# Single changes to a nanobody against a PqqD family protein

Target, a PqqD family protein from Candidatus Competibacteraceae: MIHKNSILIASNDQVSADLAPETSENMVVLSLADGIYYELKDVAARVWSLVQQPRPFQTVLDKILEEYDVDPARCENDLLALAEDLNRRGLLEITPNPASQASDFCKSQ

Starting nanobody: QVQLQESGGGLVQAGGSLRLSCAASGSISGIKARTWYRQAPGKQREWVATMEPLGLLRYASSVEGRFTLSRDNAKNTVYLQMNSLKPEDTAVYYCNLEDDSGDYWGQGTQVTVSS

Structure prediction before any mutation:
């Protein structure tokens, strides 16, 4: 599962290009693992640009909420689904943030 | 319930273009995907293209580069722009909407491409 502190980073098993065939910025991503092309428009294109460097999930969500007029709860759910789908397709790496795992060591018995 | 209305089909010569529309109405509960399928006479229905809510788009290899998905969120409508049409694109085109409650289908719109 993706947590707010999970780190998102684009996989090395792809190449991408910014194509704007009609009037707006579109990203095309070629998976090197399976040879399938993906198109990313609108919010998804912006998310893709943000994760070209390692970023916490919450940081990506916060930037999208700052830049787009969208419902926060709906956007968070859609962003989770997008990140999980990109990960399943081998385009996005997701790693847990070690600091969030350390919080449970403070409990006493 | 969700209701889907396809439109924009018709007869066109090879090399021509058509734009299909799929308008959604009713109680929509968290869209997961908007998808186009097609079915030619005597063939199995095949996947054409899918759009996810934030804008991840996927296309069947047979239509990649020729067909383009787009949307108008104010109208709850997705579009399939079909360019460089070929006789093998002749089919009934169906739209599908998946939300939290299930899958919904339109009635289909006929596209016929003459040589």
């Amino acid at each position: 599962m993706i947590h707010k502190n999970s780190i998102l980073i684009a996989s090395n098993d792809q190449v991408s290009a910014d194509l704007a065939p009609e009037t707006s910025e579109n990203m095309v991503v070629l998976s090197l693992a399976d040879g399938i092309y993906y198109e990313l428009k609108d919010v998804a294109a912006r998310v893709w640009s943000l994760v070209q460097q390692p970023r916490p999930f919450q940081t990506v969500l916060d930037k999208i909420l700052e830049e787009y007029d969208v419902d926060p709860a709906r956007c968070e759910n859609d962003l989770l689904a997008l990140a999980e789908d990109l990960n399943r397709r081998g385009l996005l790496e997701i790693t847990p943030n070690p600091a969030s795992q350390a919080s449970d060591f403070c409990k006493s018995q | 319930q969700v209701q889907l209305q396809e439109s924009g089909g018709g007869l066109v010569q090879a090399g021509g273009s058509l734009r299909l529309s799929c308008a959604a109405s009713g109680s929509i509960s968290g869209i997961k995907a908007r998808t186009w399928y097609r079915q030619a006479p005597g063939k199995q229905r095949e996947w054409v293209a899918t759009m996810e809510p934030l804008g991840l788009l996927r296309y069947a290899s047979s239509v990649e580069g020729r067909f383009t998905l787009s949307r108008d969120n104010a109208k709850n409508t997705v579009y399939l722009q079909m360019n460089s049409l070929k006789p093998e694109d002749t089919a009934v085109y169906y739209c599908n909407l998946e939300d939290d409650s299930g899958d919904y289908w339109g009635q289909g719109t006929q596209v016929t491409v003459s040589s």

The site combines a target strand, Y37 to K41, with the adjoining D42, V43 and A44 and a helical surface running from R74 to R89. The nanobody engages it mainly through CDR2. Binder L54, G55 and L57 form backbone hydrogen bonds with the target backbone, while the side chains of L54 and L56 meet largely nonpolar surfaces. Numbering is sequential along each chain and follows no antibody scheme.

All structures and binding outcomes here are computed, not measured. Each step is compared with the reference, the best design up to that point.

## Step 1: L56W

With L56W, predicted binding is reduced, and the starting design remains the reference. Binder L56 lies against target Y38, L40, L82 and L86. Tryptophan keeps these neighbours, reaches R89 and hydrogen-bonds to D85. The added contacts do not explain the loss, although the large ring may fit awkwardly.

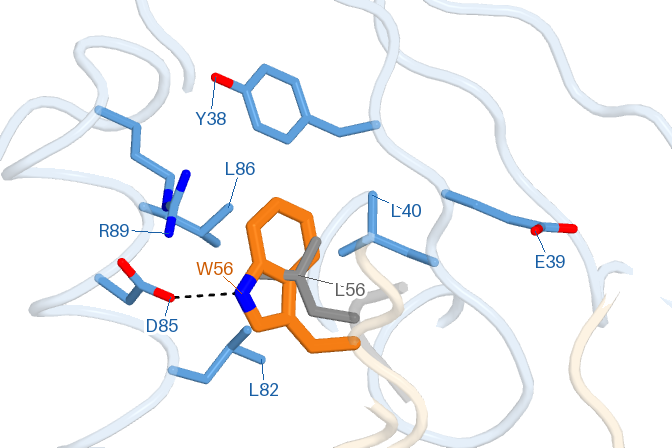
L56W near target Y38, L40, L82, D85, L86 and R89, with the old side chain gray, the new one orange and target residues blue. Here and below, any dashes link polar atoms that lie close in one sampled model; some don't hold up in repeat predictions, and the text doesn't count them.

## Step 2: G55D

G55D is far inferior by the score. Binder G55 makes a backbone hydrogen bond with target K41, and with aspartate the complex cannot be modelled reliably. A side chain may crowd this close approach, and a negative charge may be unwelcome near target D42.

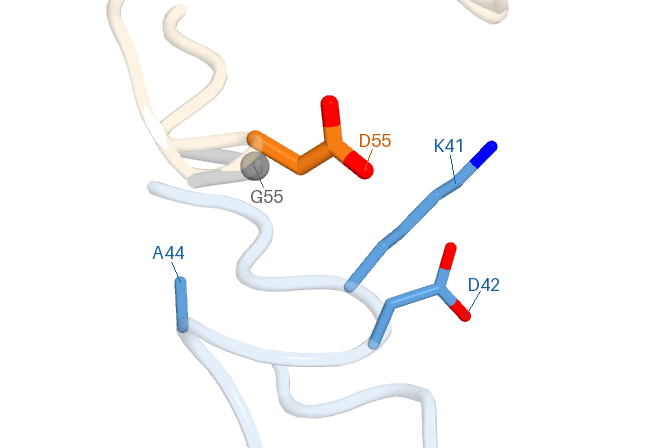
G55D beside target K41, D42 and A44.

## Step 3: Y59N

Changing Y59 to asparagine greatly reduces predicted binding. This CDR2 tyrosine hydrogen-bonds to target E39, whereas the variant has no dependable placement. Asparagine can also form hydrogen bonds, but it is probably too short to span the same distance.

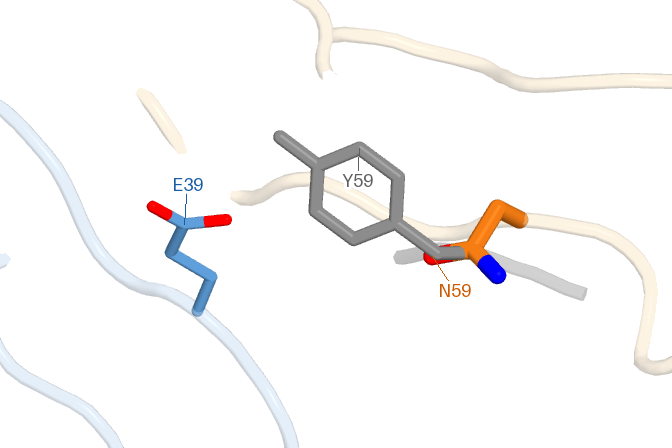
Y59N with target E39.

## Step 4: L56Q

Predicted binding is sharply reduced by L56Q. Leucine's contacts with target Y38, L40, L82 and L86 give way to an uncertain binding arrangement. Glutamine is of broadly similar size, so the likely cost is placing a polar amide against a hydrophobic patch.

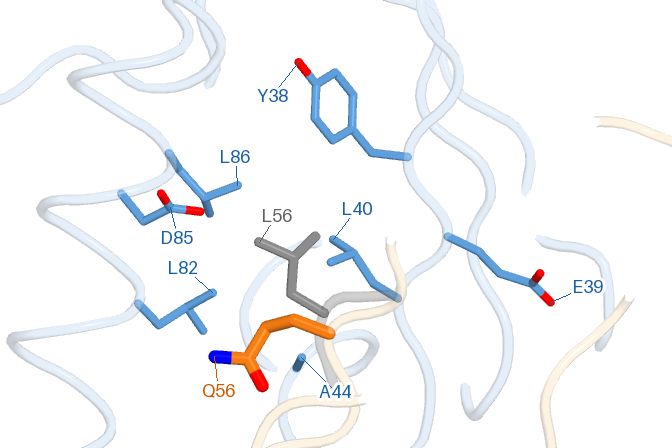
L56Q among target Y38, L40, L82 and L86.

## Step 5: I31L

I31L, in CDR1, leaves predicted binding essentially unchanged and is not carried forward. The backbone of binder I31 hydrogen-bonds to target R74, while leucine only grazes R74 and D78. This suggests that the bond contributes little.

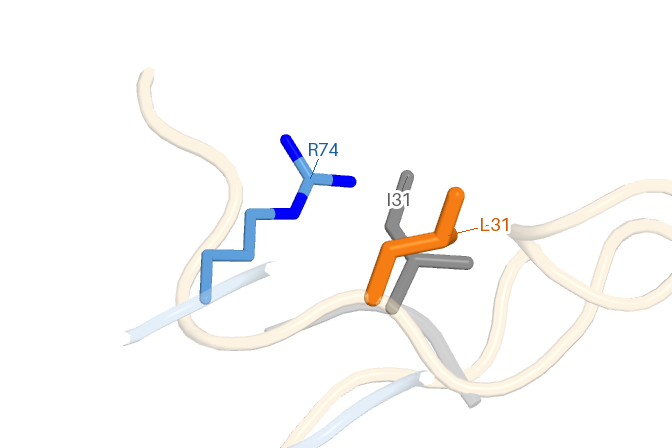
I31L next to target R74.

## Step 6: P53S

P53S is inferior to the reference by the score. Binder P53 rests against target D78, and serine replaces that contact with a hydrogen bond to the same residue. Proline restricts backbone motion, so it may hold CDR2 in a useful shape whose loss the new bond cannot offset.

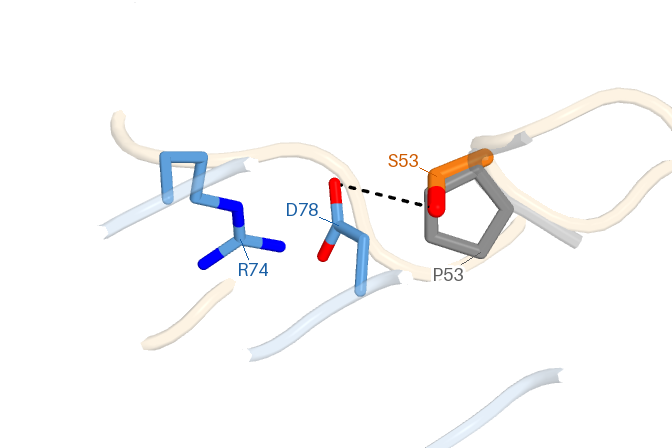
P53S with target R74 and D78.

## Step 7: E52Q

The E52Q variant is about level with the reference by the score and is not adopted. Binder E52, in CDR2, sits close to target D85, bringing like charges together. Glutamine removes the charge, touches D85 and hydrogen-bonds to it. The lack of benefit suggests that the repulsion is a minor burden.

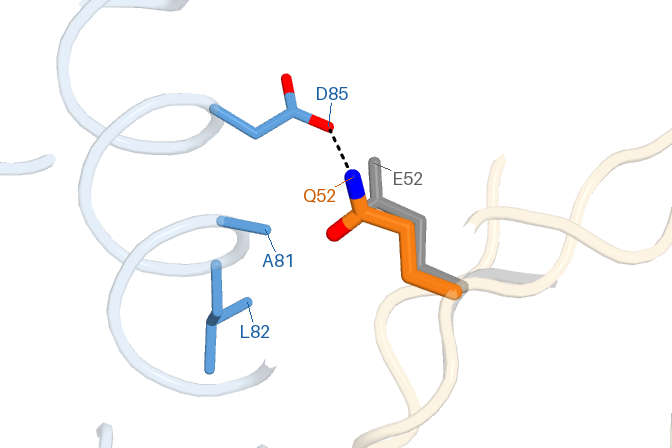
E52Q near target A81, L82 and D85.

## Step 8: L57V

L57V improves predicted binding, and the variant becomes the reference. Binder L57 pairs its backbone with that of target E39 and leans against E39 and K41. Valine preserves the backbone bond and the K41 contact but gives up the packing with E39. The bond from binder I31 to target R74 also disappears.

These contacts alone do not account for the gain. Valine is branched at its beta carbon and favors an extended backbone, so it may steady the pairing with the target strand.

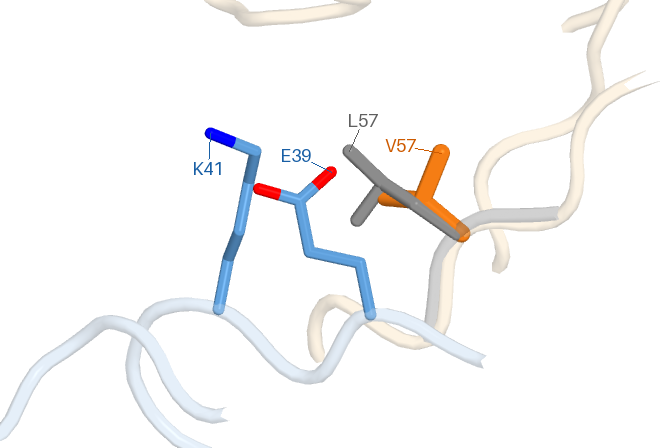
L57V alongside target E39 and K41.

## Step 9: L54Y

Added to the reference that now carries V57, L54Y is far inferior by the score. Binder L54 nestles among target V43, A44, D78, L79 and L82, with backbone hydrogen bonds to V43 and A44. Tyrosine loses those bonds and lies instead along D78, A81, L82 and D85, hydrogen-bonding to D85.

Binder P53 also loses contact with target D78, and binder L56 with target L82 and L86, although the backbone of framework L69 gains a bond to target K41. The ring appears too large for leucine's niche and seems to displace the loop.

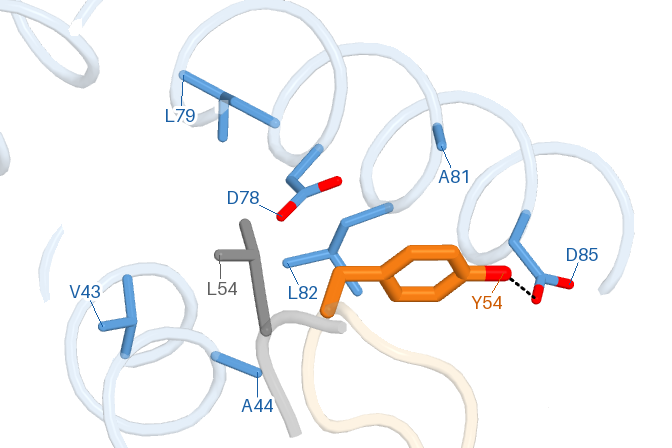
L54Y with target V43, A44, D78, L79, A81, L82 and D85.

## Step 10: L56T

L56T brings a large reduction in predicted binding. No reliable complex emerges to compare with leucine's contacts at target Y38, L40, L82 and L86. Threonine is shorter and more polar, and probably covers this patch poorly.

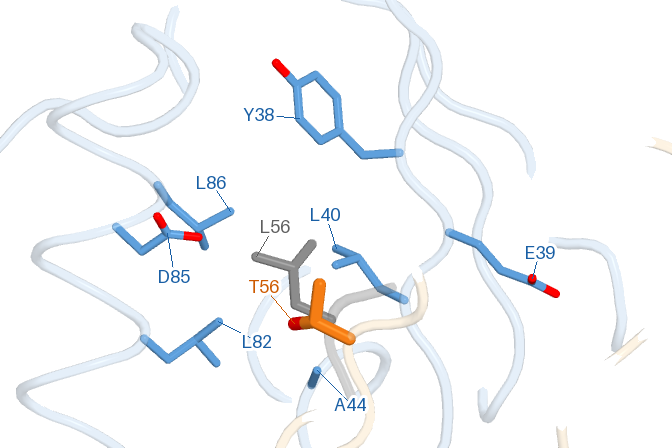
L56T facing target Y38, L40, L82 and L86.

## Step 11: L54W

By the score, L54W is markedly inferior. Leucine fits between target V43 and A44 on one side and D78, L79 and L82 on the other, but tryptophan leaves the nanobody's position unresolved. As with tyrosine, excess bulk is a plausible cause.

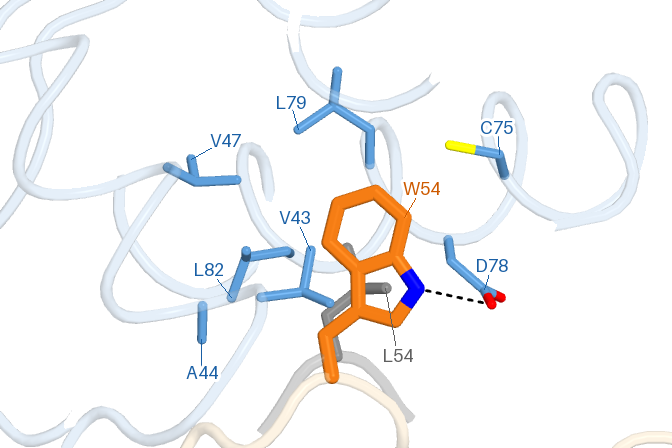
L54W among target V43, A44, D78, L79 and L82.

## Step 12: G55Q

With G55Q, predicted binding is greatly reduced. The modelled complex is too uncertain to show whether the backbone bond to target K41 survives. Glutamine is neutral, so charge alone is unlikely to explain the earlier aspartate result.

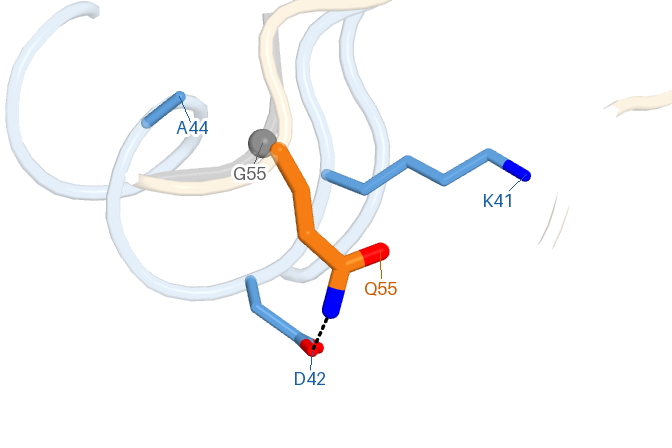
G55Q near target K41, D42 and A44.

## Step 13: G55N

G55N is far inferior to the reference by the score. In place of glycine's defined pairing with target K41, there is no trustworthy bound arrangement. Asparagine often tolerates backbone angles typical of glycine, so this position may need the absence of a side chain as well as a particular geometry.

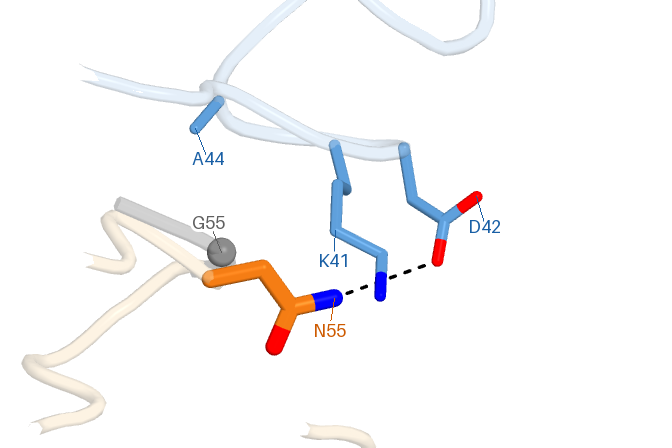
G55N with target K41, D42 and A44.

## Step 14: E52T

Predicted binding is about unchanged with E52T, and the reference keeps its glutamate. Binder E52 lies against the like-charged target D85, which threonine scarcely reaches. Binder I31 regains its backbone bond to target R74, and binder L56 picks up contact with D85. These shifts appear either minor or mutually offsetting.

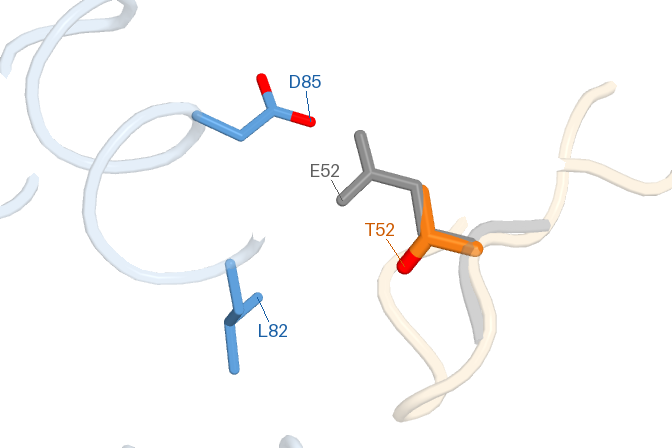
E52T beside target L82 and D85.

## Step 15: E52L

E52L reduces predicted binding. Leucine maintains contact with target D85 without the charge repulsion, and binder R58 gains a salt bridge to D85. However, binder L56 loses its contacts with target Y38 and L40. That lost hydrophobic packing may outweigh the better electrostatics.

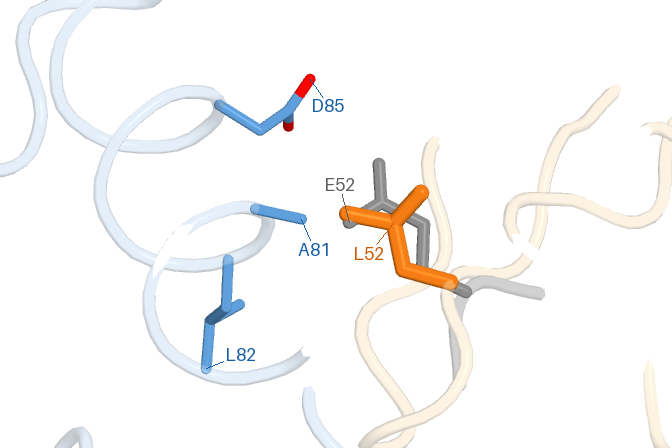
E52L next to target A81, L82 and D85.

## Step 16: L56F

L56F is superior by the score and joins L57V in the reference. Phenylalanine retains leucine's contacts with target Y38, L40, L82 and L86 and extends to D85 and R89. Elsewhere, binder R58 forms a salt bridge with target D85, and framework E64 hydrogen-bonds to the backbone of target Y37.

The phenyl ring probably fills the patch better than leucine, without the bulk of tryptophan or the polarity of glutamine and threonine. The salt bridge may help, but its appearance with E52L shows that it does not guarantee a gain.

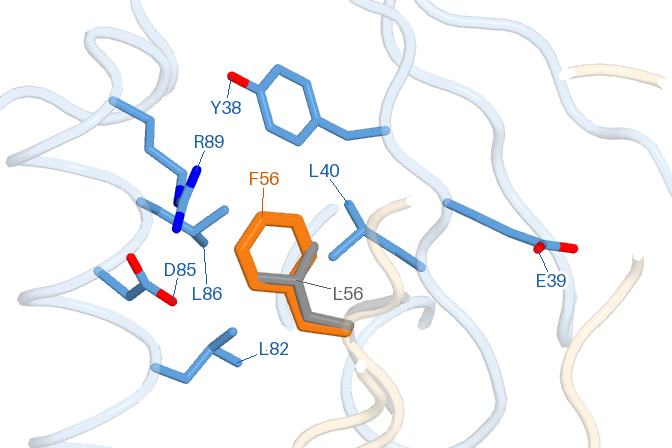
L56F among target Y38, L40, L82, D85, L86 and R89.

## The design with L57V and L56F

The best design overall carries L57V and L56F and is far superior to the starting nanobody by the score.

Final sequence: QVQLQESGGGLVQAGGSLRLSCAASGSISGIKARTWYRQAPGKQREWVATMEPLGFVRYASSVEGRFTLSRDNAKNTVYLQMNSLKPEDTAVYYCNLEDDSGDYWGQGTQVTVSS

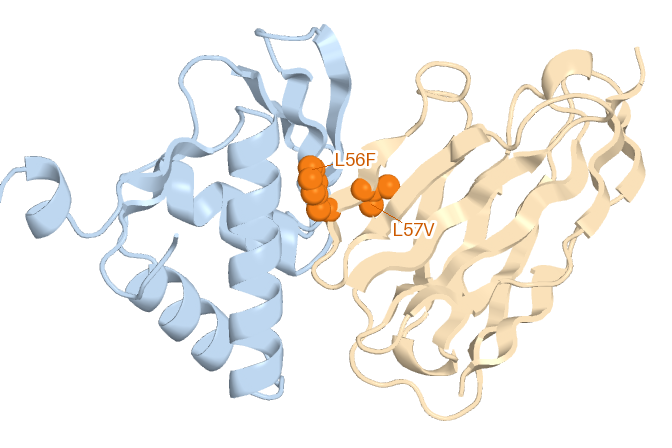
The whole final complex, with the target pale blue, the binder pale orange and the changed side chains F56 and V57 as orange spheres.

## What the target wants from a binder

The predictions favor a CDR2 that pairs its backbone with target E39, K41, V43 and A44 while setting well-sized hydrophobic side chains between the strand and the helices. At binder position 54 they favor leucine over tyrosine or tryptophan. At 55 they favor glycine, with aspartate, glutamine and asparagine all far inferior. Position 56 does best with phenylalanine among the residues tried, and polar side chains cost more there than oversized tryptophan. At 57, strand-forming valine is preferred to leucine.

Around this core, the predictions support keeping binder P53 against target D78 and binder Y59 within reach of target E39. Binder position 31 accepts leucine, and position 52 accepts glutamate, glutamine or threonine but fares worse with leucine. The final model also links binder R58 to target D85, binder E64 to target Y37 and binder R71 to target D42, though no change tests these directly.

The changes to avoid are those likely to crowd the backbone pairing or weaken the hydrophobic fit. New side-chain hydrogen bonds to target D78 or D85 do not by themselves improve predicted binding, and the predictions instead favor preserving the loop's shape and matching side-chain size to the space available.